# Reading a Nanobody Interface on an ASCH Domain-Containing Protein

The target is an ASCH domain-containing protein from Candidatus Magasanikbacteria.

Target sequence: MEKTVMRMMRVKRQYFNAILAGTKPLEVRVGYSNIKGIKKGEHIRLECGRHYGIVEVADVRIYPTFAEMLAHEKAGQIVPDDSARALNILRSIYPKEKEDLGVYVFQFKVIKKATGN

Starting nanobody, numbered sequentially along the chain: QVQLQESGGGLVQAGESLRLSCAASGGTFEDYEMGWFRQAPGKEREFVASISWNGRNTYAMDFVKGRFTISRDNSKNTLYLQMNSLKPEDTAVYYCAANDGGDLFESAAYYDYWGQGTQVTVSS

Every structure and every effect on binding described here comes from computer prediction, not from a laboratory measurement.

## CDR1, CDR2 and the Middle of CDR3

Take the starting design as the first running best, and swap one residue in each CDR: E33D/S52W/L104E. Which better describes the variant: a stronger binder than the running best, or a weaker one?

A stronger binder, by prediction, and it becomes the running best. None of the three original side chains has a steady contact with the target. In the new model, D33 (CDR1) forms a salt bridge with the target's R10, W52 (CDR2) packs against M8 and R10, and E104 (CDR3) hydrogen-bonds to Y32 and Y94 while packing on Y32, I93 and Y94. The binder's D100 also gains a salt bridge with K12. There are costs: D31 loses its salt bridges with R13 and R50, and W53 loses a hydrogen bond to the backbone of G49. A likely reason for the net gain is that polar E104 suits the tyrosine hydroxyls better than leucine does, but the three swaps arrive together and none can claim the credit alone.

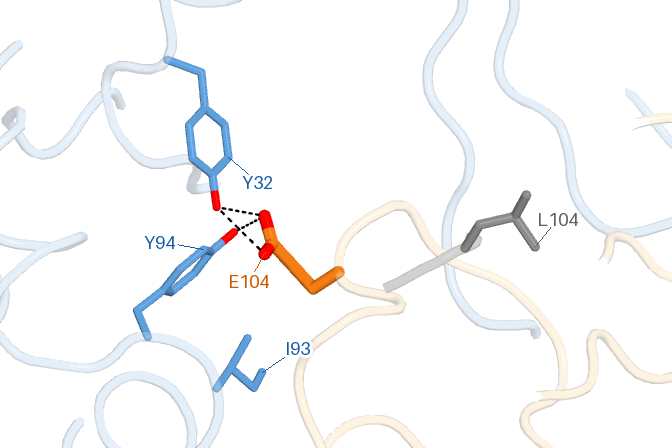
Close-up of L104E, with the old side chain in gray, the new one in orange and the target's Y32, I93 and Y94 in blue; the old binder is laid onto the new pose. Throughout, dashed lines are the polar contacts of just the one model drawn; a bond that most other predictions lack is treated as absent in the text.

If D33Y were the only difference from the running best, would binding remain the same?

No, it would decrease by a large margin, according to the prediction, so D33 stays. The aspartate's salt bridge with the target's R10 disappears. Y33 packs on R10 and G49 instead, and its side chain hydrogen-bonds to the backbone of G49. Nearby, W53 regains its own hydrogen bond to that backbone, while E104 loses the one to Y94. The new contacts evidently do not make up the difference, perhaps because a neutral tyrosine cannot balance the positive charge of R10.

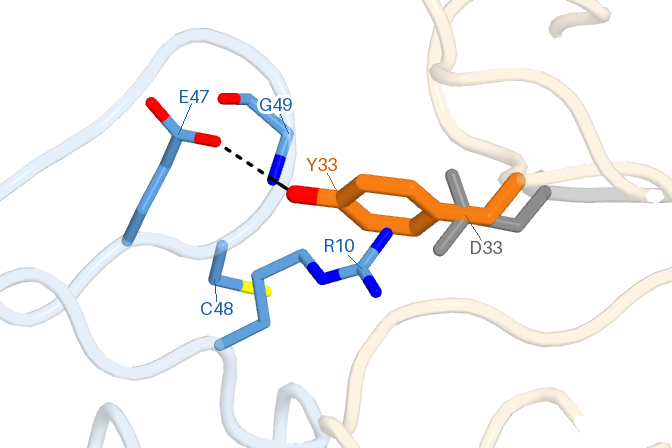
Close-up of D33Y with the target's R10, E47, C48 and G49.

## The Edges of the Interface

D112 sits near the end of CDR3, in a salt bridge with the target's K12. Does D112E hurt the binder's binding?

No, predicted binding is essentially unchanged, and the running best keeps its aspartate. E112 forms the same salt bridge with K12. The two side chains carry the same charge and differ only in length, which probably explains why the swap matters so little here.

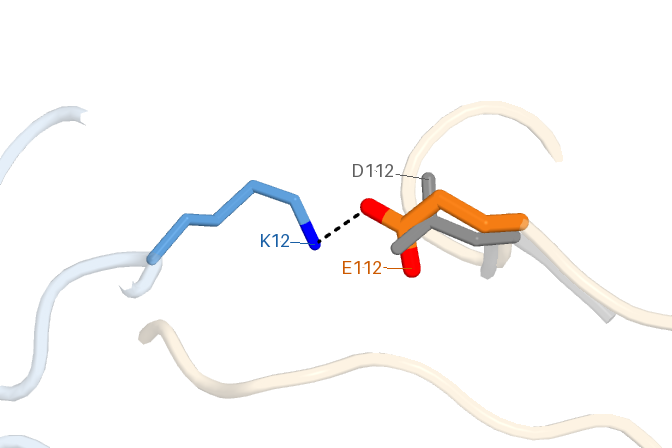
Close-up of D112E with the target's K12.

Now move to CDR1. Could D31P boost the binder's affinity for the target?

No, binding likely stays level in the prediction, and D31 is retained. In the running best, the backbone of D31 hydrogen-bonds to the target's R13. P31 has no steady contact at all, and the side chain of D100 also loses its hydrogen bond to the backbone of R13. Since the predicted result barely moves, the contact made by residue 31 is probably worth little.

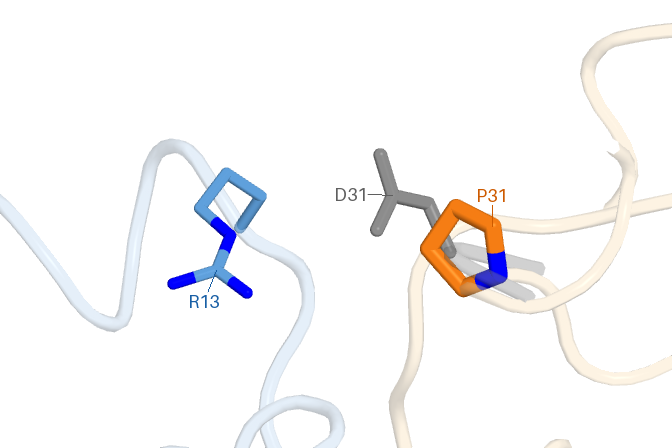
Close-up of D31P with the target's R13.

## CDR3 Against K12 and I93

Suppose someone swapped in Y110M, late in CDR3. Would that be an upgrade for binding?

Yes, a predicted upgrade, and M110 joins the running best. The position's own contacts look the same before and after: a hydrogen bond from the binder's backbone to the target's K12, and packing on K12 and I93. Elsewhere, N99 gains a hydrogen bond to K12 and E104 loses one to Y94. This is a single swap, so the gain belongs to it, but the contacts do not clearly show where it comes from. One possibility is that methionine's slim, flexible, greasy side chain fits against I93 more easily than a bulky tyrosine ring.

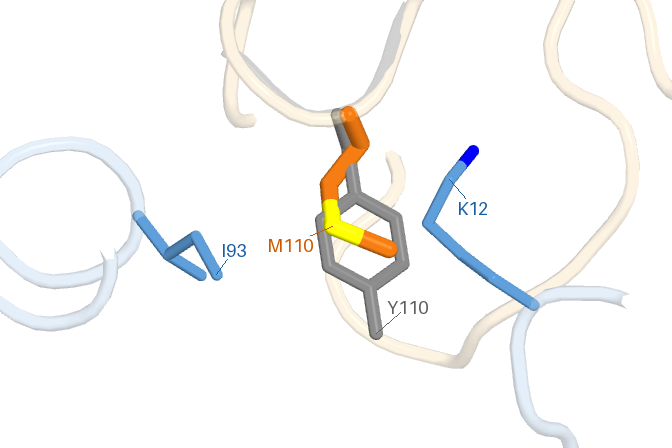
Close-up of Y110M with the target's K12 and I93.

Three more CDR3 residues change together: N99T/F105V/A108E. Is this variant likely to be harmful to binding?

No, likely beneficial, according to the model, and all three swaps are carried forward. The visible changes are small. T99 keeps the hydrogen bond to the target's K12 that N99 made. F105 has no steady contact in the running best, and V105 only grazes R10. Position 108 touches nothing steadily as either alanine or glutamate. D100 even loses its salt bridge with K12. The contacts therefore do not explain the improvement, and nothing here separates the three swaps.

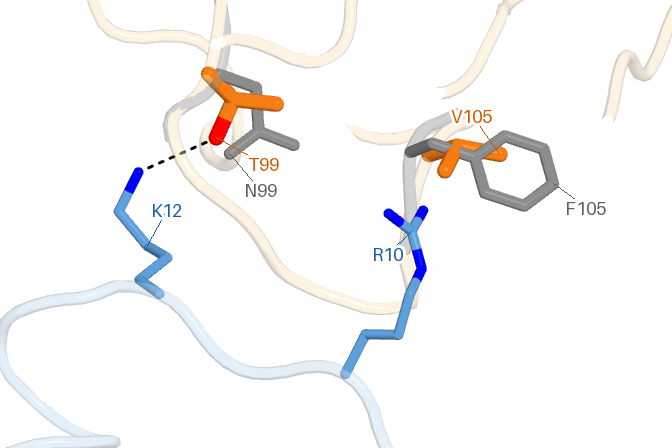
Close-up of N99T and F105V with the target's R10 and K12.

## The Core of CDR3

G102 lies in the stretch of CDR3 that runs beside the target's R10 and V11. Which better describes the G102Q variant: a stronger binder than the running best, or a weaker one?

A weaker one, by prediction, so the glycine stays. Q102 keeps the hydrogen bond from the binder's backbone to R10, and its side chain adds packing on V11 and K12. Further along the loop, however, S107 loses its hydrogen bond to the backbone of S92, and A109 no longer packs on I93. The larger side chain may push the loop slightly out of place, trading established contacts for new ones of less value.

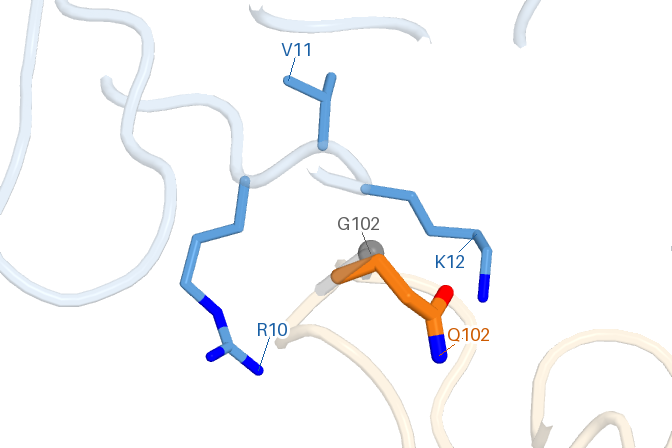
Close-up of G102Q with the target's R10, V11 and K12.

If D103E/E104G/A109L were the only differences from the running best, would binding remain the same?

No, it would decrease sharply in the prediction, and none of the three is kept. D103 starts out with salt bridges to the target's R10 and R29, plus hydrogen bonds to the backbone of R10 from both its side chain and its own backbone. E103 keeps only the bridge to R29, with packing on R29 and Y94. E104 had hydrogen-bonded to Y32 and packed on Y32, I93 and Y94; G104 just brushes I93. L109 keeps the packing on S92 but not on I93. Glycine has no side chain to replace what E104 provided, which probably contributes, though the trial cannot divide the blame.

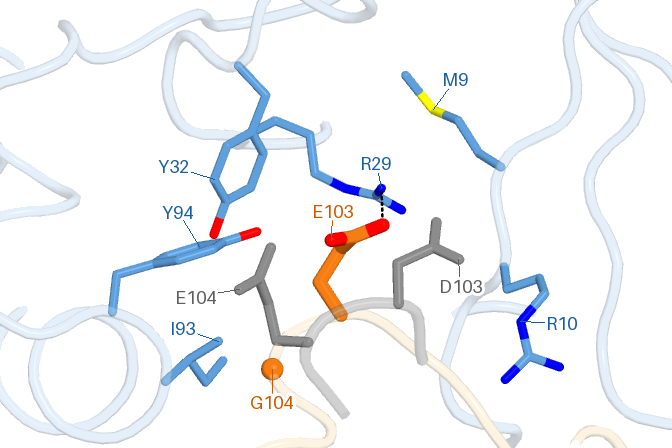
Close-up of D103E and E104G with the target's M9, R10, R29, Y32, I93 and Y94.

Does D31G/G102D/D103R hurt the binder's binding?

Yes, it is predicted to hurt binding badly, and the running best stands. The model does not settle on a reliable placement for this variant, so there are no new contacts to interpret. What is at stake is clear from the running best: D103's network with the target's R10 and R29, and the hydrogen bond from G102's backbone to R10. D31 has no steady contact there. An arginine at 103 would bring positive charge toward two target arginines, a plausible source of trouble, but the other two swaps may contribute.

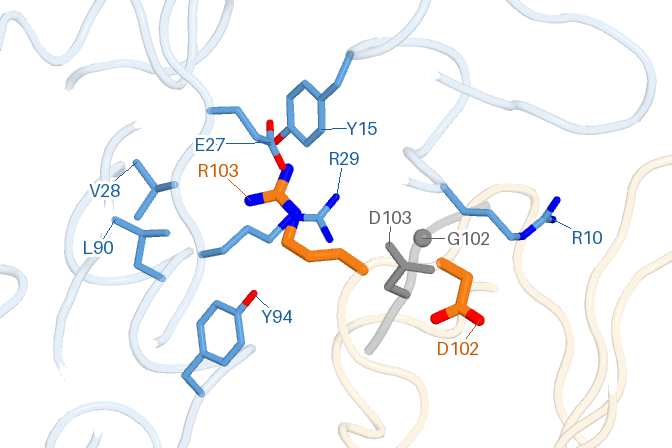
Close-up of D103R and G102D with the target's R10, Y15, E27, V28, R29, L90 and Y94.

Could D100F boost the binder's affinity for the target?

No, it likely reduces binding, by the model's estimate, and D100 remains. The aspartate's side chain hydrogen-bonds to the backbone of the target's R13 and packs on that residue. F100 still packs on R13, and a hydrogen bond now runs between the two backbones, but T99 loses its hydrogen bond to K12. Phenylalanine is also uncharged, so it probably suits this basic neighborhood less well than aspartate.

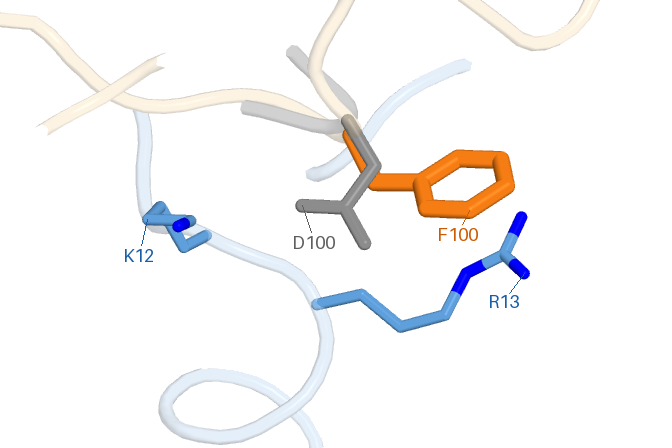
Close-up of D100F with the target's K12 and R13.

Suppose someone swapped in G101S. Would that be an upgrade for binding?

No, a large downgrade in the prediction, so G101 stays. The contacts alone would suggest otherwise. G101 makes only slight contact with the target's V11 and K12, whereas the side chain of S101 hydrogen-bonds to the backbone of V11 and packs on K12, and D100 regains a salt bridge with K12. The listed contacts do not explain the loss. Perhaps the loop needs glycine's flexibility at this point.

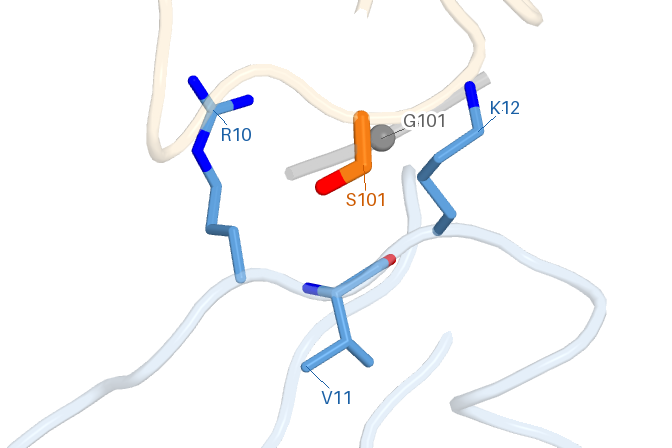
Close-up of G101S with the target's R10, V11 and K12.

## Swaps Spread Across the Loops

Is D33K/T99Y/S107G likely to be harmful to binding?

Yes, likely very harmful, according to the model, and the running best is unchanged. Again no dependable pose emerges, so only the old contacts can be read. D33 has its salt bridge with the target's R10, T99 hydrogen-bonds to K12, and the side chain of S107 hydrogen-bonds to the backbone of S92 and I93 while packing on I93. K33 would set a positive charge facing R10, a likely problem, but the trial does not isolate it from the other two swaps.

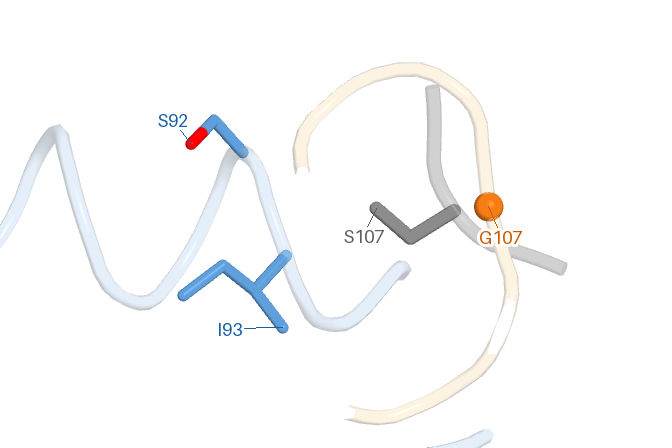
Close-up of S107G with the target's S92 and I93, the variant laid onto the earlier design's pose.

Which better describes the D31N/W53R/D112E variant: a stronger binder than the running best, or a weaker one?

A far weaker one, by prediction, and it is set aside. This variant also lacks a trustworthy pose. In the running best, D31 has no steady contact, W53 packs on the target's G49 and R50, and D112 bridges to K12. D112E was neutral when tried alone on an earlier running best, so suspicion leans toward W53R, which would place a positive charge near R50. That remains an inference, since neither W53R nor D31N is tested separately.

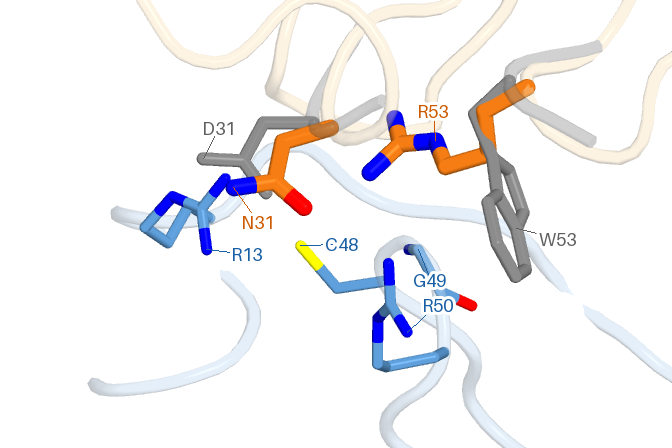
Close-up of W53R and D31N with the target's R13, C48, G49 and R50, the variant laid onto the earlier design's pose.

## Position 103 on Its Own

If D103A were the only difference from the running best, would binding remain the same?

No, it would decrease greatly, the model predicts, and D103 is kept. The salt bridges to the target's R10 and R29 vanish, as do the hydrogen bonds to the backbone of R10; A103 makes only faint contact with the two arginines. D100 gains a salt bridge with K12, which does not compensate. Alanine's small, uncharged side chain cannot pair with the arginines, the likely heart of the loss.

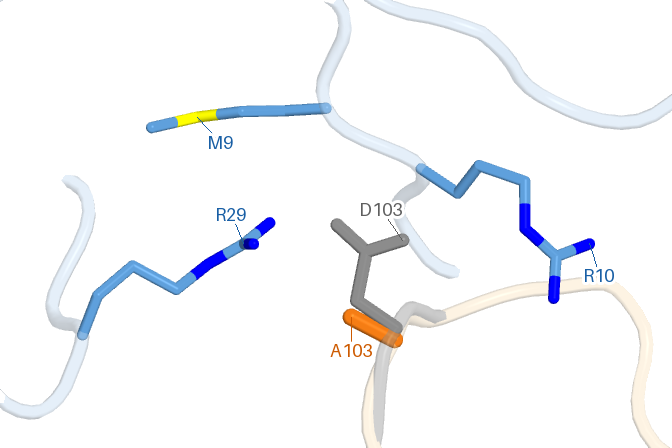
Close-up of D103A with the target's M9, R10 and R29.

Does D103E hurt the binder's binding?

Yes, it is predicted to hurt binding, though less severely than alanine does, and the aspartate stays. The side chain of E103 still hydrogen-bonds to the backbone of the target's R10 and packs on that residue. It loses both salt bridges and the hydrogen bond between the two backbones. The charge is the same, so the extra length is the probable culprit.

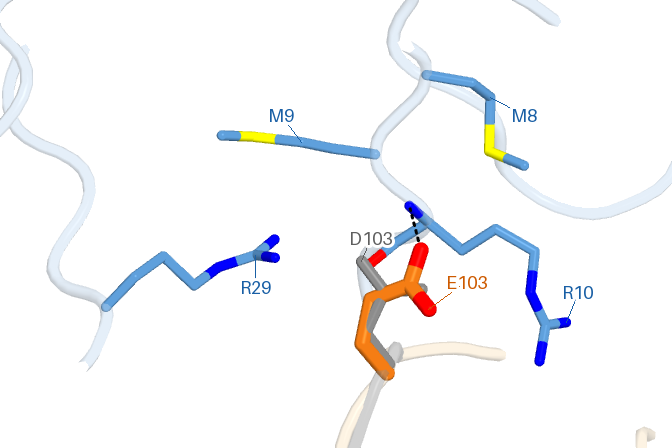
Close-up of D103E with the target's M8, M9, R10 and R29.

## The Best Design

The overall best is the variant that took on N99T/F105V/A108E, on top of E33D/S52W/L104E and Y110M. It is predicted to bind far better than the starting design.

Best design: QVQLQESGGGLVQAGESLRLSCAASGGTFEDYDMGWFRQAPGKEREFVASIWWNGRNTYAMDFVKGRFTISRDNSKNTLYLQMNSLKPEDTAVYYCAATDGGDEVESEAMYDYWGQGTQVTVSS

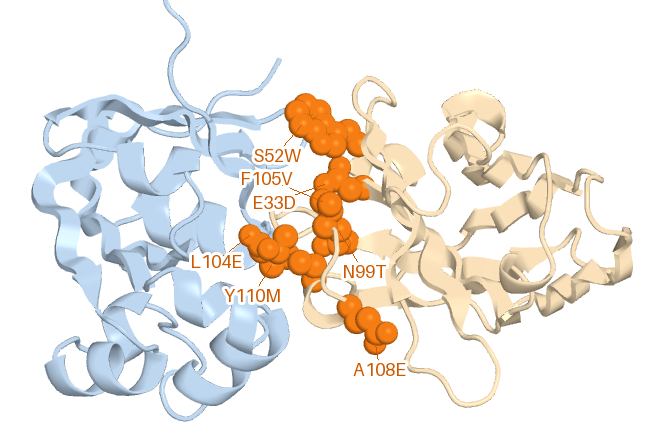
The whole final complex, with the target in pale blue, the binder in pale orange and the side chains that differ from the start as orange spheres.

## What This Target Wants from a Binder

The predictions favor acidic side chains facing the target's basic strip of R10, K12, R13 and R29. Position 103 is the clearest case: aspartate is preferred, glutamate is worse and alanine far worse. Position 33 also favors aspartate over tyrosine, and position 100 favors it over phenylalanine. At 112, either acid appears to serve for K12.

Beside I93, methionine is favored over tyrosine at 110. Glutamate at 104 and tryptophan at 52 came in with a winning group, so their separate worth is unproven, as is that of T99, V105 and E108. W53, S107 and A109 make useful-looking contacts, but their replacements were only tested in groups.

Glycine is favored at 101 and 102, where the side chains tried cost predicted binding even while adding contacts. Position 31 tolerates proline and seems to carry little. The main thing to avoid is positive charge facing the target's arginines: each group containing such a swap, at 33, 53 or 103, fell far behind, though none of these was tested alone.